Replacements in a nanobody modelled against an Actinomycetota glutaredoxin family protein

The binder covers a face of the target where hydrophobic strand residues lie between helices, bordered by charged side chains and a glycine-containing loop. Every structure and binding call here is predicted, not measured.

Target, a glutaredoxin family protein from Actinomycetota (possibly one domain of it): MSHRCGDRRRPAAFGNGQSEQGSPAPVSRGDVALSARVILIGKPGCHLCDVAREVVETVCAQTDNEWIELSLNDDPRLAARYADQVPVVLVDGAVHDVFRVNPQRLRAALA

Starting nanobody: QVQLQESGGGLVQAGGSLRLSCAASERTYIINAMGWFRQAPGREREFLAQIAWGSGSTYYAESVKDRTTISRDNAKNTVYLEMNNLNADDTGIYFCAAGFEAGSTREEDYDYWGQGTQVTVSS

The predicted pose of the binder on its target:
Amino acid sequence: MSHRCGDRRRPAAFGNGQSEQGSPAPVSRGDVALSARVILIGKPGCHLCDVAREVVETVCAQTDNEWIELSLNDDPRLAARYADQVPVVLVDGAVHDVFRVNPQRLRAALA
Amino acid sequence: QVQLQESGGGLVQAGGSLRLSCAASERTYIINAMGWFRQAPGREREFLAQIAWGSGSTYYAESVKDRTTISRDNAKNTVYLEMNNLNADDTGIYFCAAGFEAGSTREEDYDYWGQGTQVTVSS
């Protein structure tokens, strides 16, 4: 997660409460998360998640949409719900794709 | 910790309407949908309606969709349920619930639950 509108870096650095030592707070995570149309759920060390991230980043930039990334490591409820399904992409709160993200389908969902 | 508080229950006359409110103590990124369930005595909890926070899309159980409206006030972190033309079968405990995934109607997909508010419909 980055420090701006969308966080495209590995935001296992998400942290509103934030900072552990260098906990470089993402910009108000609450604010971005509440406005972002696209949520990517992943975990560290996940190759498919890295691939999905590139697709989400590219499509969201092309369509001028905000997005955030959440990690299973940051929330036990995400881990319980999605552990066998990451990466998961949600659009407007509903599951859009799991495992692999089709750029054309994502672009169409954001149109 | 997110807490959900229902209000607006009580005794209503058959043919009348109810309007329930559910306030969330805070808004957080892990709540993308809020909805309502109900439970009559001796029965399983039944989905009634859901509204997605991001899109505002609404989903209704078929059995009540013709007389039910769910709405929200994002500034107050509150959702409302209005149901008209009540009858005795509408008696039960009404629960507010919140979850991460919009579009799901299964109770196991909701992570936060209120304590419930009793609605009793009299003839």
């Amino acid at each position: 997660m980055s420090h701006r509108c969308g966080d495209r870096r590995r935001p296992a650095a998400f942290g509103n409460g934030q900072s552990e030592q260098g906990s470089p707070a993402p910009v108000s995570r609450g604010d971005v998360a509440l406005s972002a149309r696209v949520i990517l759920i992943g975990k560290p060390g996940c190759h498919l998640c890295d691939v999905a991230r590139e697709v989400v980043e590219t499509v969201c930039a092309q369509t001028d949409n905000e997005w955030i990334e959440l990690s299973l490591n940051d929330d036990p409820r995400l881990a319980a719900r999605y552990a066998d399904q990451v990466p998961v992409v949600l659009v407007d709160g509903a599951v859009h794709d799991v495992f692999r993200v089709n750029p054309q389908r994502l672009r169409a969902a954001l149109a | 910790q997110v807490q959900l508080q229902e209000s607006g229950g009580g005794l209503v006359q058959a043919g009348g309407s109810l309007r329930l409110s559910c306030a969330a103590s805070e808004r957080t990124y892990i709540i993308n949908a809020m909805g309502w369930f109900r439970q009559a005595p001796g029965r399983e909890r039944e989905f009634l309606a859901q509204i997605a926070w991001g899109s505002g899309s609404t989903y209704y159980a078929e059995s009540v969709k013709d007389r039910t409206t769910i709405s929200r006030d994002n500034a107050k972190n509150t959702v409302y349920l209005e149901m008209n033309n009540l009858n005795a079968d509408d008696t039960g405990i009404y629960f507010c619930a919140a979850g991460f995934e919009a579009g799901s109607t299964r109770e196991e997909d909701y992570d936060y639950w209120g304590q419930g508010t009793q609605v009793t419909v009299s003839s």

Numbering is sequential along each chain, without an antibody scheme. Replacements are always in the binder. Each variant is made from, and compared with, the best design so far, called the template.

The first variant combines p.Phe100Tyr, p.Glu101Thr and p.Ala102Asp in CDR3. Phe100 rests on target Ile39, Ile41, Leu70, Leu78, Tyr82 and Leu90; Glu101 hydrogen-bonds to target Tyr82; Ala102 pairs backbones with target Gly93. Owing to these replacements, the predicted complex weakens. No reliable pose emerges. Added polarity may suit this hydrophobic surface poorly, but the effects cannot be separated.

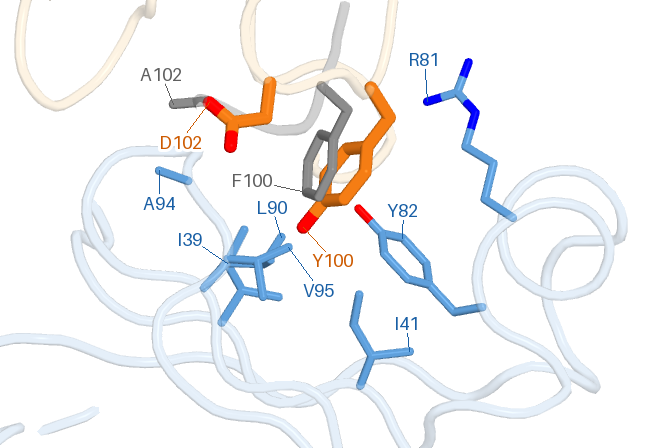
p.Phe100Tyr and p.Ala102Asp near target Ile39, Tyr82 and Ala94, with old side chains gray, new ones orange and target residues blue. Dashes in these pictures mark polar contacts in a single prediction; the discussion ignores those that don't recur across predictions.

Next come p.Tyr29Phe, p.Glu101Ala and p.Asp109Asn. Tyr29, in CDR1, lies against target Ala33 and Leu70, Glu101 bonds to target Tyr82, and Asp109, in CDR3, forms a salt bridge with target Arg81. Note on this trio: predicted binding goes down. The model cannot place the binder with confidence; losing both carboxylates is a plausible cause.

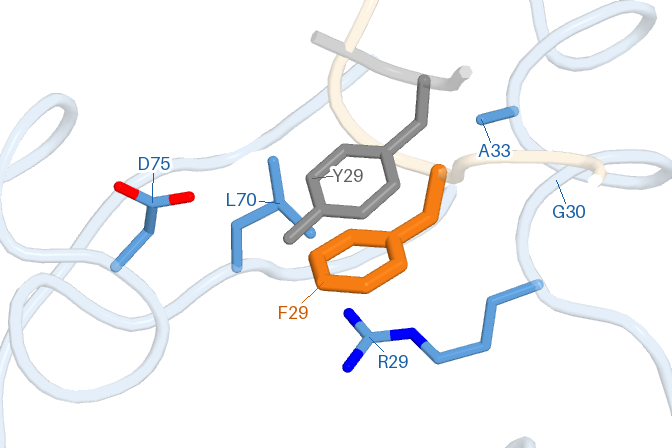
p.Tyr29Phe near target Ala33, Leu70 and Asp75.

In CDR1, p.Asn32His replaces a residue touching target Gly93. It is the histidine variant whose binding is assessed here, and that binding is predicted to be weaker than the template's. The pose is uncertain, and the ring may be too bulky.

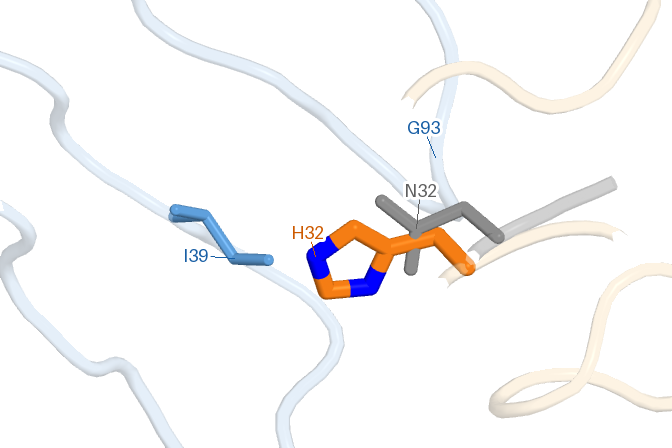
p.Asn32His near target Ile39 and Gly93.

In CDR3, p.Glu107Ala removes a side chain with no steady target contact. With this replacement, the modelled complex holds about as well as before. The pose shifts, but alanine finds no partner either, so this charge seems dispensable. The starting design remains the template.

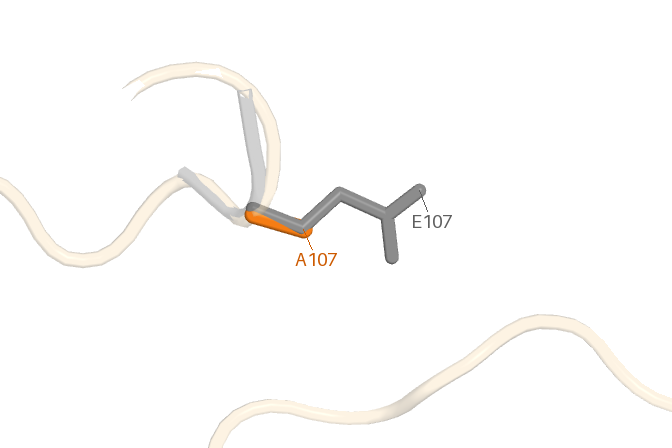
p.Glu107Ala, with the old binder laid onto the new pose and no target residue close enough to draw.

In CDR2, p.Gly54Arg adds a long side chain where glycine makes no lasting contact. Note on p.Gly54Arg: predicted binding goes up sharply, and this becomes the template. Arg54 hydrogen-bonds to the backbone of target Ala33, probably providing a new anchor. The binder also repositions: Ile30 gains target Leu70 and Asp75, Arg27 trades target Leu34 for the Asp74 backbone, and Phe100 leaves target Ile39 and Ile41.

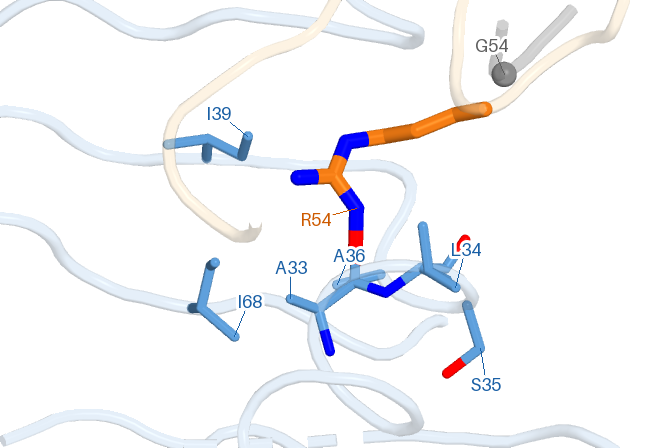
p.Gly54Arg near target Ala33, Leu34, Ala36 and Ile39.

Next door, p.Trp53Phe shrinks a ring that leans on target Leu34. Assessed against the template, this variant's computed binding is stronger, so it is carried forward. Phe53 has no steady contact, but Arg54 gains target Asp92 and Glu101 gains target Arg81. Any benefit seems indirect.

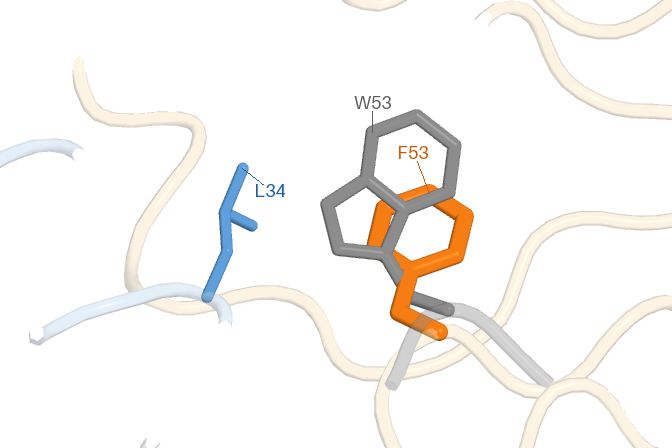
p.Trp53Phe beside target Leu34.

Another variant combines p.Ile30Phe, p.Phe100Ala and p.Tyr112Asp. Ile30 touches target Leu70 and Asp75, and Phe100 covers target Arg77, Leu78 and Tyr82. Tyr112, in CDR3, bonds to target Asp75 and lies along Arg77. Owing to these replacements, the predicted complex weakens greatly. In a shifted pose, Phe30 moves onto target Arg77 and Leu78, Ala100 touches only Arg81, and Asp112 forms a salt bridge with Arg77. That bridge apparently cannot repay the lost aromatic packing.

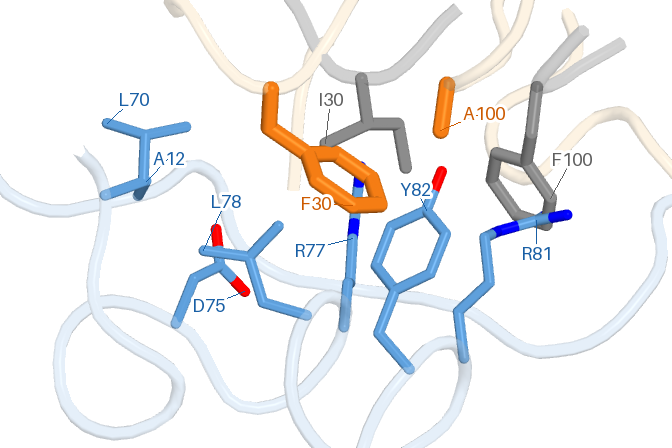
p.Phe100Ala and p.Ile30Phe near target Leu70, Arg77, Leu78 and Tyr82.

Next are p.Arg27Ala, p.Ile30Val and p.Asp109Glu. Arg27 bonds to the backbone of target Asp74, Ile30 spans target Leu70 and Asp75, and Asp109 shares a backbone hydrogen bond with target Arg81. Note on this set: modelled binding goes down. Ala27 loses its contact and Val30 keeps only Leu70, which may outweigh the salt bridge from Glu109 to Arg81.

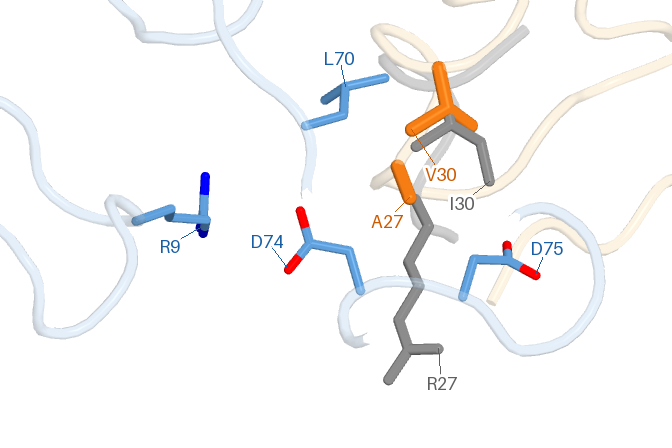
p.Ile30Val and p.Arg27Ala near target Leu70, Asp74 and Asp75.

The replacements p.Asn32Ser, p.Ser55Gly and p.Ala102Val span the three CDRs. Asn32 and Ala102 both meet target Gly93, while Ser55 has no steady partner. This variant's binding is predicted to be stronger than the template's, and all three are kept. Ser32 grazes target Ile39, Leu90 and Gly93, and Gly55 makes no firm contact. Val102 retains the backbone bond and adds target Ala94. Target Arg81 exchanges binder Glu101 for Glu108 and Asp109. A closer fit around Gly93 may contribute, though this variant isolates no single replacement.

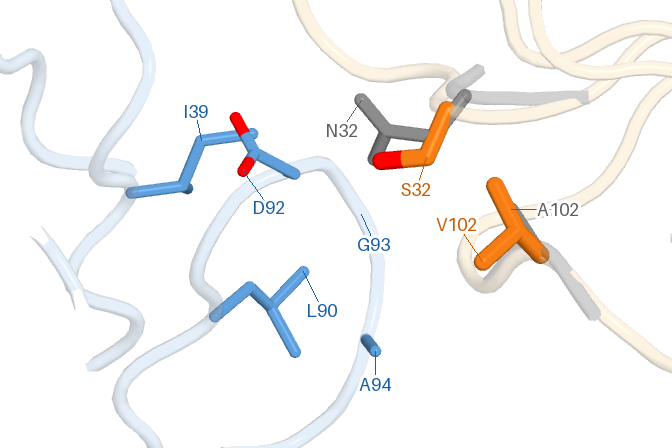
p.Ala102Val and p.Asn32Ser near target Ile39, Leu90, Gly93 and Ala94.

With p.Ser32Arg, a long side chain replaces the serine brushing target Ile39, Leu90 and Gly93. Owing to it, the modelled complex weakens severely. Arg32 bonds to the backbone of target Ala36 and rests on Ile39, while Arg54 loses both of these and Ala33, ending near the like charge of target Arg37. As with histidine, bulk seems unwelcome, here displacing the anchor.

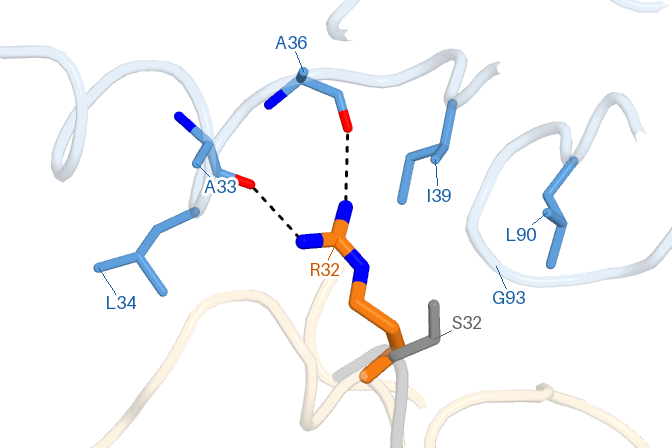
p.Ser32Arg near target Ala36, Ile39 and Gly93.

Now p.Ile30Phe joins p.Glu101Val and p.Tyr112Arg. Ile30 contacts target Leu70 and Asp75, Glu101 target Tyr82 and Val95, and Tyr112 target Asp75 and Arg77. Note on this combination: predicted binding falls steeply. No dependable pose is found. Valine cannot keep the hydrogen bond to Tyr82, and Arg112 might repel Arg77, but the cause is unresolved.

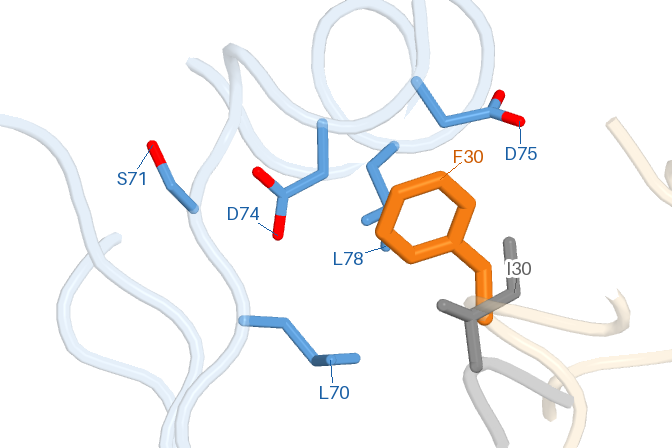
p.Ile30Phe near target Leu70, Asp75 and Leu78, with the variant laid onto the earlier design's pose.

On its own, p.Phe100Met replaces the ring covering target Arg77, Leu78 and Tyr82. The methionine variant's computed binding is weaker than the template's. Its partners are unchanged, so the contacts offer no explanation; a flexible chain may fill the space less well than a flat ring.

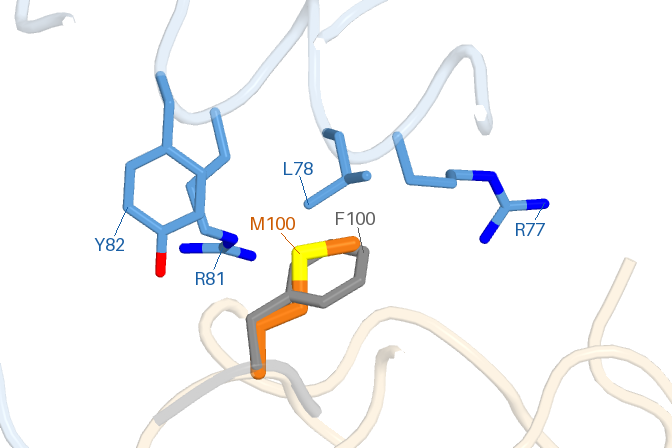
p.Phe100Met against target Arg77, Leu78, Arg81 and Tyr82.

Next are p.Thr28Val, p.Phe53Trp and p.Tyr110Phe. Thr28 and Tyr110 lack steady contacts, and in this template Phe53 touches target Leu34. Owing to these replacements, the predicted complex strengthens, giving a new template. Val28 and Trp53 both meet Leu34, while Phe110 stays off the target. Arg54 regains target Asp92, and Asp109 loses its salt bridge. Fuller burial of Leu34 is a plausible reason, but tryptophan cannot be credited, especially since phenylalanine was favored earlier.

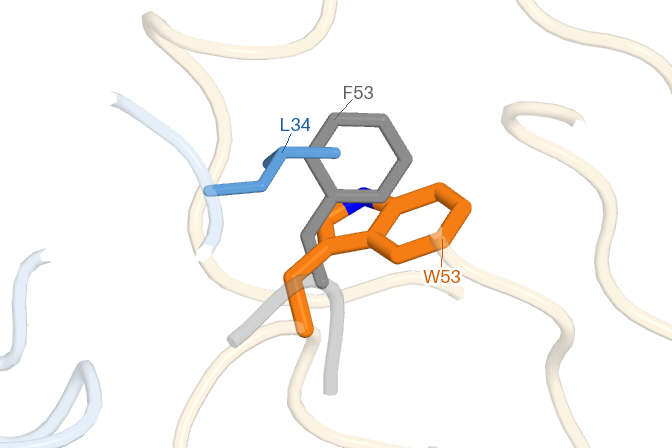
p.Phe53Trp beside target Leu34.

On this template, p.Phe100Met again replaces the ring on target Arg77, Leu78 and Tyr82. Note on p.Phe100Met: modelled binding drops markedly. Methionine keeps the same neighbors, again suggesting that shape matters beyond hydrophobicity.

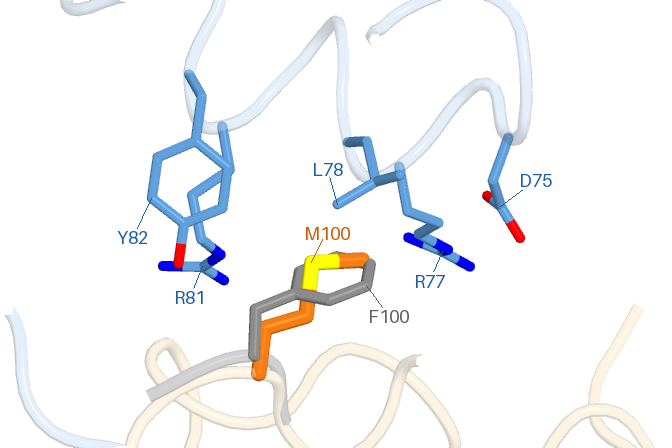
p.Phe100Met near target Asp75, Arg77, Leu78 and Tyr82.

In CDR2, p.Gly55Asp replaces a glycine that just brushes target Asp92. The aspartate variant's binding is predicted to be weaker than the template's. Asp55 finds no partner, Arg54 loses Asp92, and Ser32 loses target Gly93. Charge repulsion or an altered loop shape could be responsible.

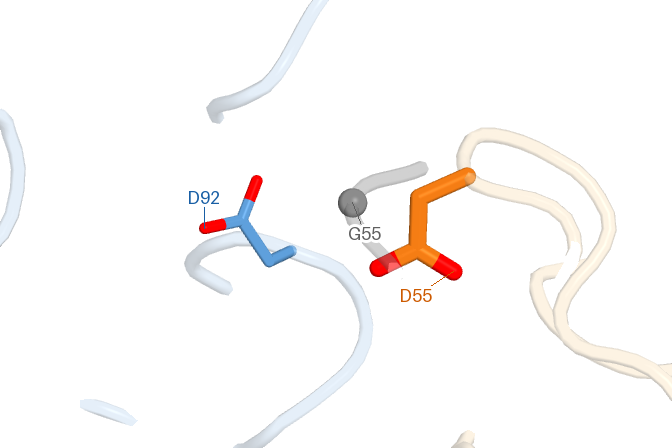
p.Gly55Asp near target Asp92.

With p.Gly55Ser, the same glycine near target Asp92 reverts to its starting residue. Owing to this, the computed complex weakens. Ser55 makes no steady contact, the same neighboring contacts disappear, and Val28 leaves target Leu34, although binder Tyr29 gains target Arg29. Since serine is neutral, charge alone cannot explain both results; the loop probably needs glycine's small size or backbone freedom.

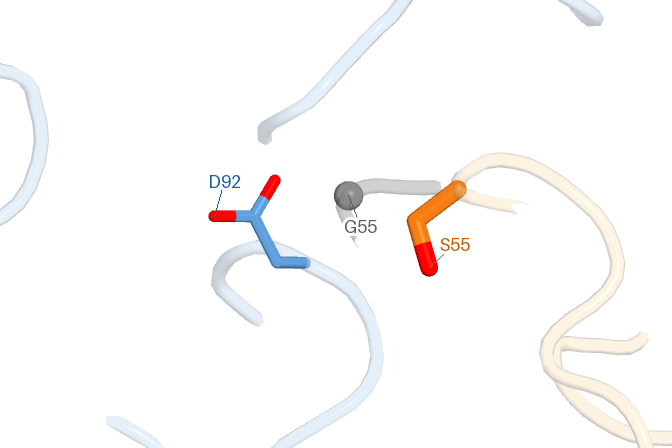
p.Gly55Ser near target Asp92.

Another variant combines p.Ser32Asn, p.Gly55Ser and p.Val102Ile. Ser32 and Val102 sit on target Gly93, and Gly55 skims target Asp92. Note on these replacements: predicted binding goes down a long way. Asn32 keeps Gly93, Ile102 keeps the backbone bond and touches target Ala94, and Ser55 has no partner. Other contacts form, but Arg54 loses Asp92 and Glu108 loses target Arg81. Ser55 is unfavorable alone, and extra bulk around Gly93 may add to the cost.

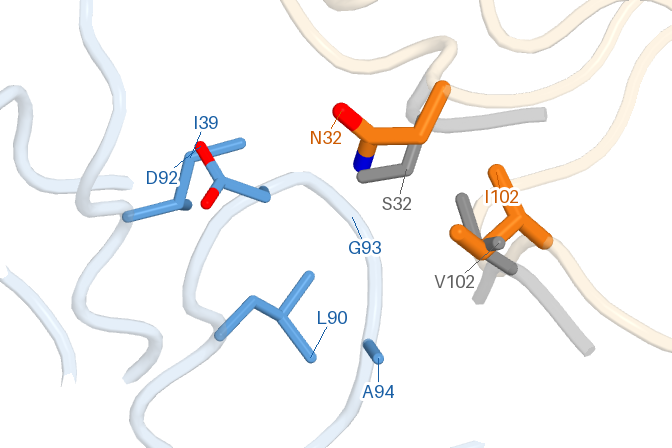
p.Val102Ile and p.Ser32Asn near target Ile39, Asp92, Gly93 and Ala94.

The best design carries p.Thr28Val, p.Asn32Ser, p.Gly54Arg, p.Ser55Gly, p.Ala102Val and p.Tyr110Phe, with Trp53 restored. It is predicted to bind far better than the start, with a confidently modelled interface.

Final nanobody: QVQLQESGGGLVQAGGSLRLSCAASERVYIISAMGWFRQAPGREREFLAQIAWRGGSTYYAESVKDRTTISRDNAKNTVYLEMNNLNADDTGIYFCAAGFEVGSTREEDFDYWGQGTQVTVSS

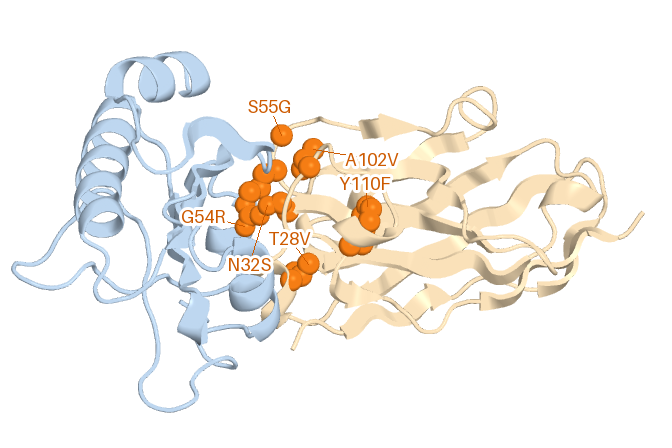
The final complex, target pale blue and binder pale orange, with side chains that differ from the start as orange spheres.

Against this target, the predictions favor arginine at binder position 54, bonding to the backbone of target Ala33 and Ala36, with glycine beside it at 55. They prefer phenylalanine at 100, over target Arg77, Leu78 and Tyr82, and a small residue at 32. Binder Val102 pairs backbones with target Gly93, Val28 and Trp53 cover target Leu34, and Tyr29 and Ile30 cover target Leu70.

The favored design also keeps polar partners: binder Glu101 for target Tyr82, Tyr112 for target Asp75, and Glu108 and Asp111 for target Arg81. Replacements at 101 and 112 fare poorly, though only combinations test them. The predictions argue most directly against bulk at 32, aspartate or serine at 55, and methionine at 100, and they caution against any new contact that displaces Arg54.